Mutating an antibody Fv against a Terriglobus DUF721 protein

The starting design was an antibody Fv that sat along a helix of its target, a DUF721 domain-containing protein from Terriglobus. The structures and binding changes described here are a model's predictions, not experimental observations.

Target sequence: MQTMRDLLRSVLGDSLSALPPVERLAAAWPVAAGSSIAVHSLVARLEGTVVTVHVADRAWLQQLRSMTPQLRGELSRIARVPLTDILFEYSHD

Starting design: VH: DVQLKQSGSSLVQPSQSLSVTCTVSGFSLTSYTIHWVRQSPGKGLEWLGVIWLEGYTGYNAAFISRLSITKDNSKSQVFFKMNSLQARDTAIYYCARENHDDDDSEPGAYWGQGTSVTVSS VL: DIQVTQTPSSLSASLGGKVTITCKTSQDIDNELAWYQHKPGKGPRLLIHYASKLQPGIPSRFSGSGSGRDYSFSISNLEPEDIATYYCLQYYAANTFGGGTKLEIK

Here is the predicted structure of the unmutated complex.
């Protein structure tokens, strides 16, 4: 039996298939990371298989960098974009 | 004005659990993260884990199967629990607050007084 | 996990001399490397953060440098109070202490 989270991931990925990869990643980010993280961060760019996420609050940098394996996997699965890494950079915006 | 006060020293039997409470003052646990570190005769300083602002935790891989860090923001308390202690876990256990601002991040600069834990062999 | 290799494990030096300790990391840590002093009976004391930024109240005879994966820490004009064990710490992702360097002054 598929969990609600698994179903949401599948439906979102199907809906976004027409978008460019970086836009799919940006749309998937709040689902992969959760709302608390998403209000403080933004997918900035994709270079090859490495996505850069800007973080508005330094308090989150270490946590996000420590969570990279999980976040990369979820983001890649939901957006259907192959990723080898996520780079978190502080940005005031 | 920033203080971290830890619960007192413990003598623990092998296989038993350790619980340490870190009570903070002069800041809010909703704004700052708390790390746990120990100093043992055999390995010096070891980072054990962290609890971040919204309650997510990170643990040293060597301890993840037996370590739990939680907090109560309204009581200004962080709770450290480690299970299945053995003689090698004899150490002084510390809580520490990191600091960060617009310029950079700073690791633990404010430390608790330490909790001496002896595991009888 | 980010590995940290600190060398040497011990040092013996004369008063007024200079010592240097190094730390290498398994990946680039964007200068998020700190140095601590630890004395028996006291908690660890943060000396330097961000590779080279001296903490308030720490004498200028303590210094740090480096970038990328290679970092150094030096104490000049050694004084008796400098007898301690020194540790580096990476705090880029999770935290990892170096193995420590025990400093003795003869």
């Amino acid at each position: 039996m598929q969990t609600m989270r698994d179903l949401l991931r599948s439906v979102l990925g199907d809906s976004l298939s027409a978008l460019p990869p970086v836009e799919r990643l940006a749309a998937a980010w709040p689902v992969a990371a959760g709302s608390s993280i998403a209000v403080h961060s933004l997918v900035a760019r994709l270079e090859g298989t490495v996505v850069t996420v800007h973080v508005a609050d330094r308090a989150w940098l270490q946590q996000l960098r420590s969570m990279t394996p999980q976040l990369r996997g979820e983001l890649s699965r939901i957006a259907r974009v192959p990723l080898t890494d996520i780079l978190f950079e502080y940005s005031h915006d | 004005d920033v203080q971290l006060k830890q619960s007192g020293s413990s003598l623990v039997q092998p296989s038993q659990s350790l619980s340490v409470t870190c009570t903070v003052s002069g800041f809010s646990l909703t704004s700052y993260t708390i790390h746990w570190v120990r100093q043992s005769p055999g390995k010096g300083l070891e980072w054990l884990g962290v609890i971040w602002l919204e309650g997510y935790t990170g643990y040293n891989a060597a301890f993840i199967s037996r370590l739990s860090i939680t907090k109560d923001n309204s009581k200004s308390q962080v709770f450290f629990k480690m299970n299945s202690l053995q003689a090698r876990d004899t150490a002084i256990y510390y809580c520490a607050r990191e600091n960060h601002d617009d310029d950079d991040s700073e690791p633990g600069a404010y430390w608790g007084q330490g909790t001496s834990v002896t595991v009888s062999s | 996990d980010i590995q940290v290799t600190q060398t040497p494990s011990s040092l013996s030096a004369s008063l007024g001399g200079k010592v240097t300790i190094t730390c290498k990391t398994s990946q680039d840590i964007d200068n998020e490397l700190a140095w601590y002093q630890h004395k028996p009976g006291k908690g660890p004391r943060l000396l330097i953060h961000y590779a080279s930024k001296l903490q308030p109240g720490i004498p200028s005879r303590f210094s740090g440098s480096g970038s990328g994966r290679d970092y150094s820490f030096s104490i000049s004009n050694l004084e008796p109070e400098d007898i301690a064990t020194y540790y580096c710490l990476q705090y880029y992702a999770a935290n990892t202490f170096g193995g420590g360097t025990k400093l003795e002054i003869k």

Heavy- and light-chain residues carry the prefixes H: and L:, and target residues have none. Numbering is sequential along each chain rather than following an antibody scheme.

The helix ran from R58 to M67. At one end, CDR-H3 packed on A59 and hydrogen-bonded to R58 and the strand residue Y90. CDR-H2 lay over W60, Q62, Q63 and S66 and reached S36. CDR-L3 hydrogen-bonded to Q62 and S66 and packed against R65, which formed a salt bridge with L:E32. Each variant was made from, and compared with, the best design so far, called the template.

The first variant was H:A109V/L:Y50R/L:A94L. H:A109 and L:Y50 had no stable contact with the target, while L:A94 made backbone hydrogen bonds to Q62 and S66. Against the starting design, the variant ranked higher for predicted binding and became the template. L:L94 kept those bonds and added packing on S66, and L:R50 packed on R58 despite their like charges. New salt bridges joined L:D30 to R65 and L:E32 to R58, although H:D103 lost its bond to R58 and H:Y56 loosened on Q63. H:V109 made no lasting contact. The added packing and charge pairing probably helped, but no single mutation could be credited.

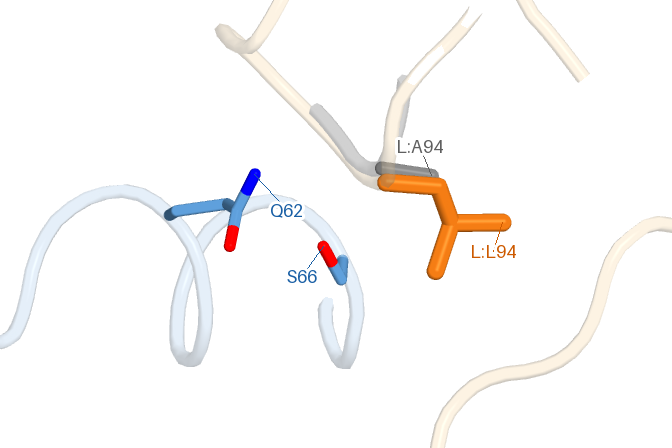
L:A94L beside Q62 and S66, with the old side chain in gray, the new one in orange and target residues in blue. These views use one predicted model apiece and draw its polar contacts as dashes; the text counts only contacts that most of the models share.

H:Y56A/L:Y92D replaced a tyrosine that grazed Q63 and another that packed on R65. Predicted affinity was sharply down. The model could not place the variant with confidence. An aspartate might seem a natural partner for arginine, but it cannot supply the broad face that an aromatic ring lays against that long side chain.

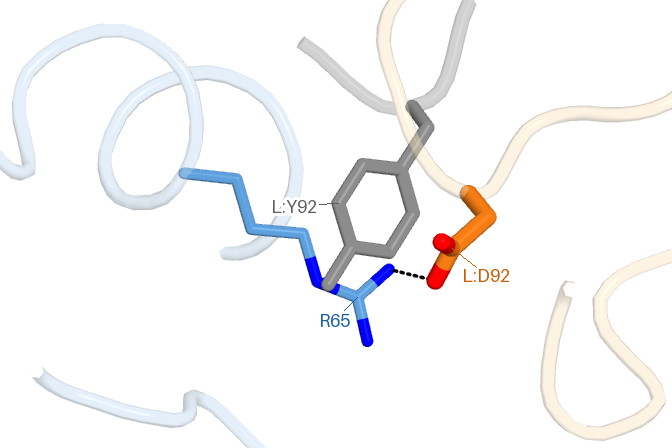
L:Y92D with target residue R65.

In H:E54F/H:D102E/L:Y92R, the old H:E54 hydrogen-bonded to S36 and packed on W60, H:D102 had no stable contact in this template, and L:Y92 lay on R65. The computed strength of binding shrank greatly, again without a reliable pose. A positive charge beside R65 was a plausible liability, though either heavy-chain mutation could have contributed.

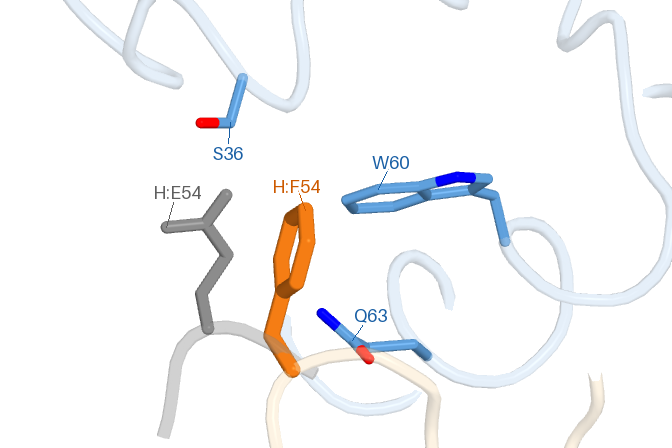
H:E54F with S36, W60 and Q63.

H:Y56R/L:Y92M returned to the tyrosines near Q63 and R65. The model treated it as a major downgrade to binding and found no trustworthy pose. Methionine is hydrophobic but flexible, so it may have been a poor substitute for a flat ring.

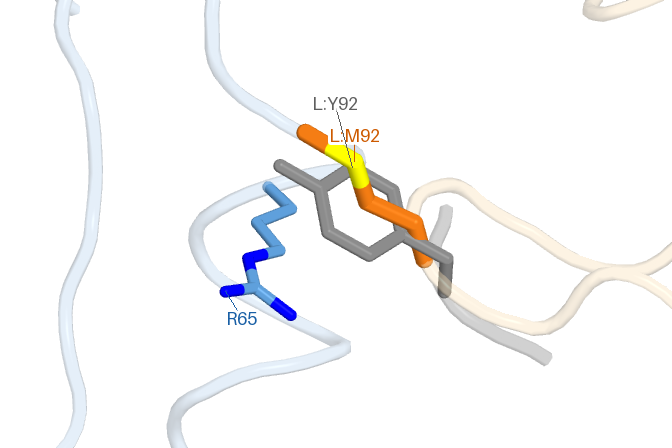
L:Y92M with R65.

H:Y56R/L:L94W paired the same arginine, near Q63, with a change to the leucine that bonded to Q62 and S66 and packed on S66. It was expected to bind much less tightly than the template. L:W94 retained the leucine's contacts, H:R56 packed on M67 and H:D103 bonded to Y90, while H:D101 lost its packing on R58. These contacts did not explain so large a drop. With L:Y92 intact, the result suggested that at least one of these other positions was also sensitive.

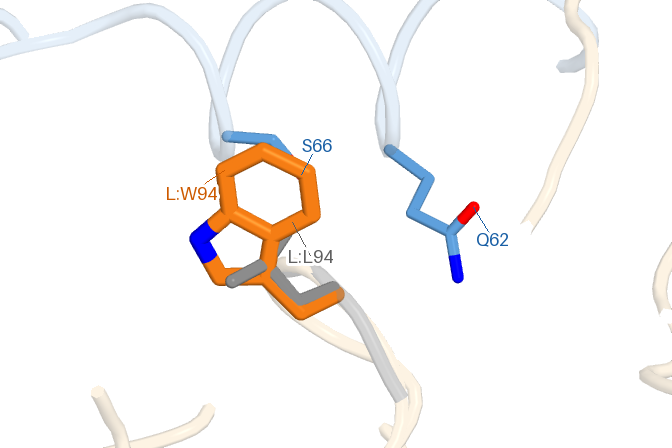
L:L94W with Q62 and S66.

H:E54F/L:N95G altered the glutamate touching S36 and W60 and an asparagine hydrogen-bonded to Q62. The pair was predicted to make a looser binder. H:F54 packed on S36 and W60 but could not hydrogen-bond through its side chain, L:G95 lost touch with the target, and H:D101 left R58. The lost polar contacts, or extra loop flexibility from glycine, may have outweighed the ring's packing.

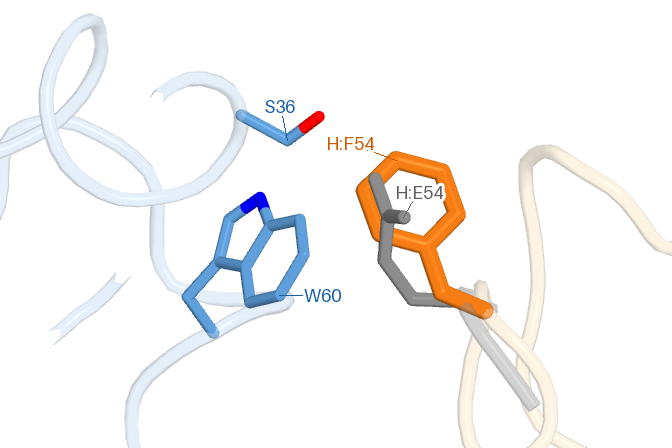
H:E54F with S36 and W60.

H:L53I/H:Y56T/L:Y92T changed a leucine with no regular contact and the tyrosines by Q63 and R65. Set against the template, it ranked far lower for predicted binding. The threonines hydrogen-bonded to Q63 and R65, and H:I53 stayed out of contact. However, L:L94 lost its backbone bonds to Q62 and S66, and H:D101 came off R58. The new bonds apparently could not make up for the missing rings and disturbed CDR-L3 contacts.

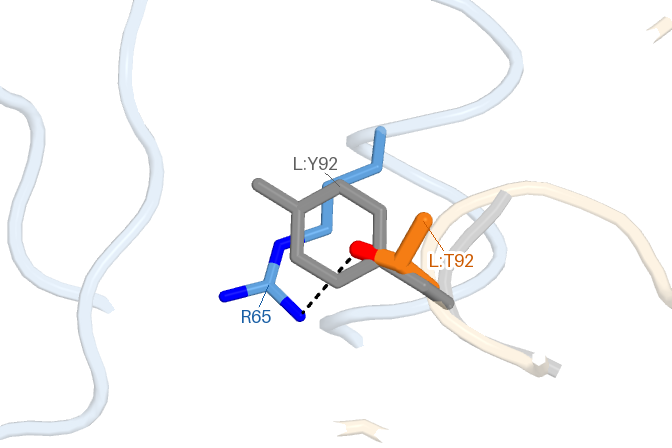
L:Y92T with R65.

L:Y91H/L:Y92H changed neighboring tyrosines, the first bonded through its backbone to Q62 and the second packed on R65. Modelled affinity fell steeply, and no dependable pose emerged. Histidine is aromatic but smaller and more polar, so the pair may have supported the loop less well.

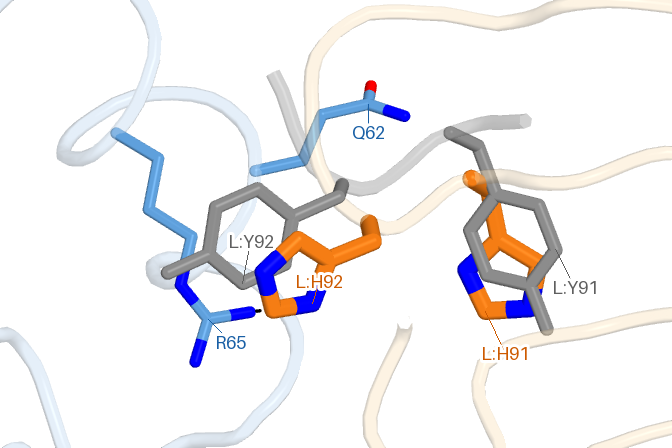
L:Y91H/L:Y92H with Q62 and R65.

H:L53F/L:Y92H/L:L94P mutated the noncontacting heavy-chain leucine, the tyrosine on R65 and the leucine holding Q62 and S66. The predicted strength of binding declined. H:F53 packed on A59 and W60, H:Y56 settled on Q63, and L:H92 both packed on and hydrogen-bonded to R65. But L:P94 lost the leucine's contacts, as might be expected of a residue with no backbone NH, and the L:D30 salt bridge and H:D101 packing disappeared. Those losses probably outweighed the gains.

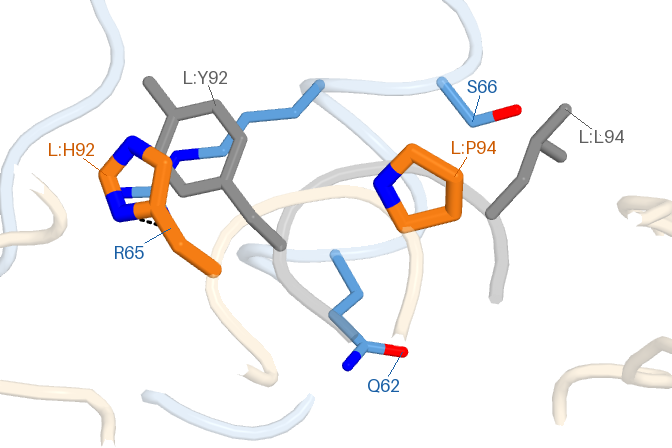
L:Y92H/L:L94P with Q62, R65 and S66.

L:D30G/L:Y92P replaced two partners of R65, one a salt bridge and the other a packing contact. In the model this was a severe downgrade to binding, with no convincing pose. Removing both charge and ring likely left R65 poorly held, and proline may also have distorted CDR-L3.

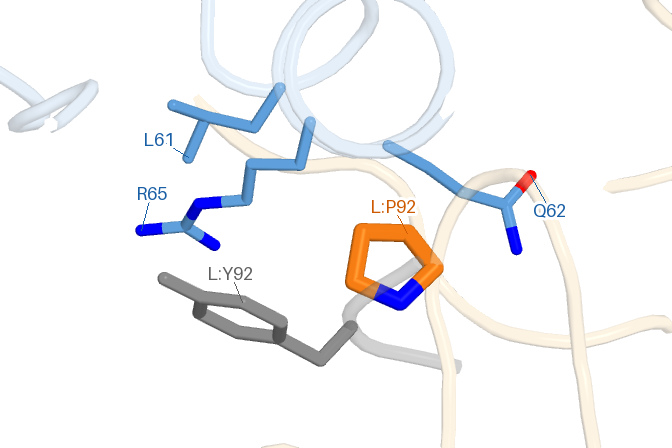
L:Y92P with L61, Q62 and R65, the variant overlaid on the earlier design's pose.

H:D101S/H:S105Y lay within CDR-H3. H:D101 packed on R58 but sat near the like-charged D57, and H:S105 had no consistent contact. The variant was expected to bind more tightly and became the template. H:Y105 packed on R58, A59 and Q62, H:S101 made no stable contact, and H:D103 regained its backbone bond to R58, while H:E54 stopped packing on W60. Covering more of the helix and relieving repulsion could both have helped.

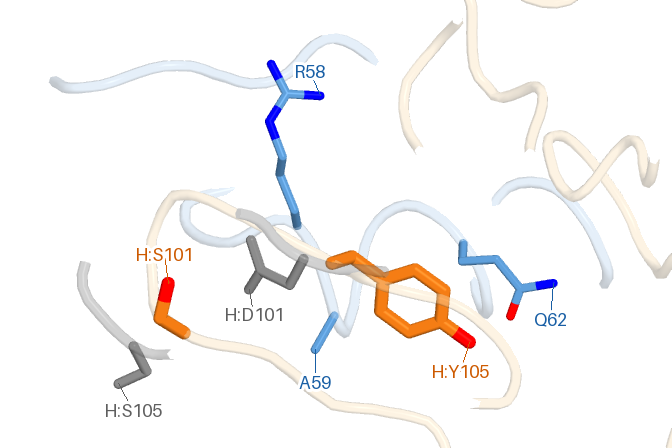
H:D101S/H:S105Y with R58, A59 and Q62, the old binder overlaid on the new pose.

Next came H:W52R/H:D102L. In the new template, H:W52 packed across Q63, S66 and M67, while H:D102 sat near D57 and made a backbone-to-backbone bond with R58. The mutations were predicted to give a much looser binder. H:R52 packed only on Q63, and H:L102 merely brushed D57 and R58. H:E54 traded its S36 bond for packing on W60, and the L:D30 salt bridge and L:R50 packing were lost. Giving up the broad indole and the backbone bond probably unsettled both chains.

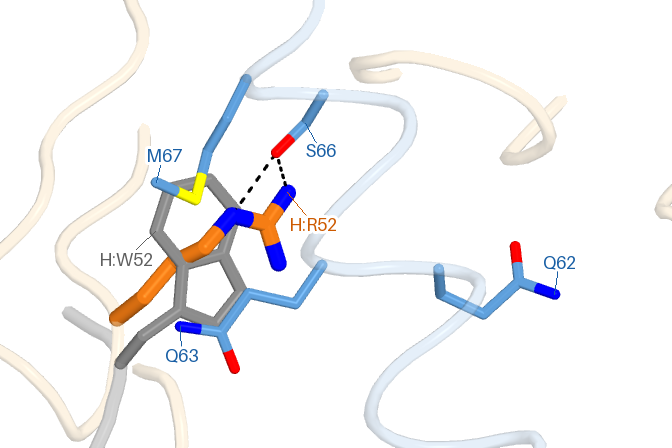
H:W52R with Q62, Q63, S66 and M67.

H:D102E/L:N95Y changed that same aspartate, near D57 and R58, and the asparagine bonded to Q62. It ranked above the template for predicted binding and took its place. H:E102 kept the R58 bond, added a backbone bond to Y90 and no longer sat close to D57. L:Y95 only skimmed Q62, but L:Y91 regained its backbone bond there. The longer acid may have eased repulsion, and the asparagine's hydrogen bond was evidently dispensable.

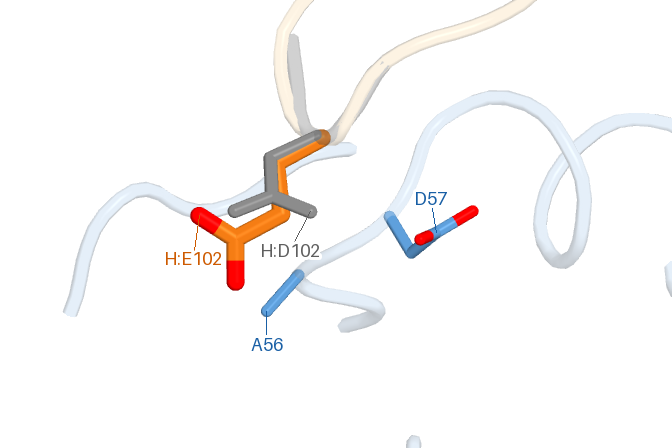
H:D102E with A56 and D57.

H:H100Q/H:E102D replaced a histidine packed on A59 and reversed the mutation at the glutamate bonded to R58 and Y90. Computed affinity was essentially flat, so the template stayed. H:Q100 still packed on A59, while H:D102 had no lasting contact. Unless glutamine offset a loss, glutamate mattered less than its bonds suggested, and L:N95Y may have contributed to the preceding gain.

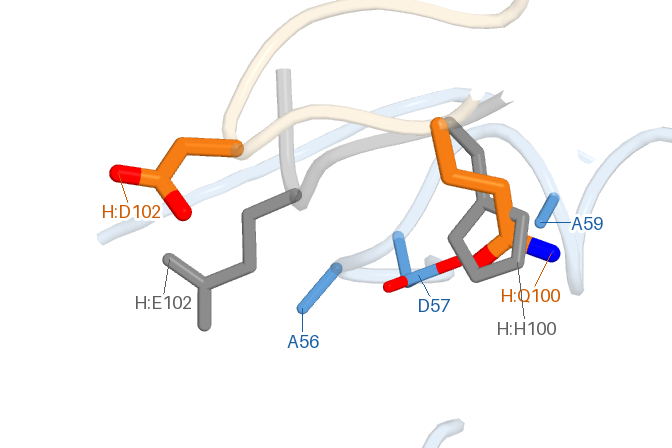
H:H100Q/H:E102D with A56, D57 and A59.

L:R50A/L:Y91P changed the arginine packed on R58 and the tyrosine whose backbone bonded to Q62. The expected strength of binding decreased. L:A50 no longer reached the target. L:P91 kept its bond and H:W52 gained one to Q62, but H:D103 lost its backbone bond to R58 and L:L94 its bond to Q62. The arginine's packing may have been worth its charge penalty, or proline may have strained the loop.

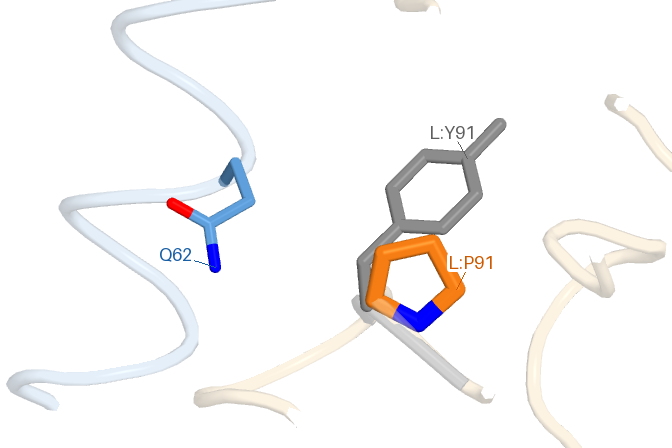
L:Y91P with Q62.

The best design overall was therefore the H:D102E/L:N95Y variant, which also carried H:D101S/H:S105Y/H:A109V/L:Y50R/L:A94L. Its interface was confidently modelled, and its predicted binding was far better than that of the starting design.

Final design: VH: DVQLKQSGSSLVQPSQSLSVTCTVSGFSLTSYTIHWVRQSPGKGLEWLGVIWLEGYTGYNAAFISRLSITKDNSKSQVFFKMNSLQARDTAIYYCARENHSEDDYEPGVYWGQGTSVTVSS VL: DIQVTQTPSSLSASLGGKVTITCKTSQDIDNELAWYQHKPGKGPRLLIHRASKLQPGIPSRFSGSGSGRDYSFSISNLEPEDIATYYCLQYYALYTFGGGTKLEIK

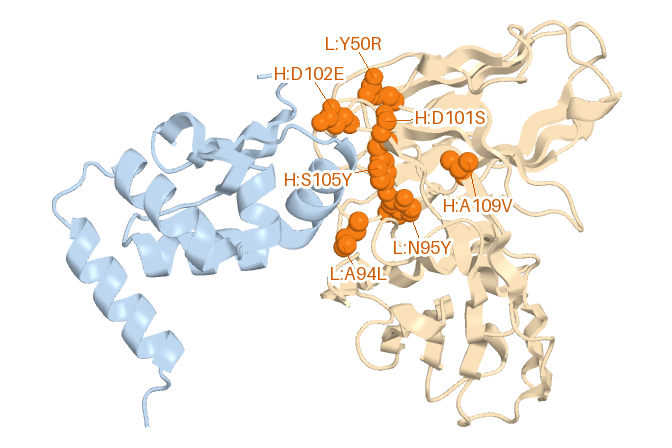
The final complex, with the target in pale blue, the binder in pale orange and side chains that differ from the start as orange spheres.

The predictions favored broad side chains laid along the helix: H:W52 over Q63, S66 and M67, H:Y56 on M67, H:Y105 across R58, A59 and Q62, and L:Y92 on R65. They favored acids at L:D30 and L:E32 to pair with the target's arginines, with L:R50 tolerated against R58. Backbone bonds ran from L:Y91 to Q62, from L:L94 to Q62 and S66, and from H:E102 and H:D103 to R58, with the latter pair also reaching Y90. Leucine suited L:94, and either histidine or glutamine served at H:100 over A59.

The changes to avoid, on these predictions, were replacing H:W52, H:Y56 or L:Y92, putting proline or glycine into CDR-L3, and perhaps crowding D57 with acids. Because mutations always came in groups, these preferences are inferences, and the most often repeated was that variants lacking tyrosine at H:56 or L:92 fared worse.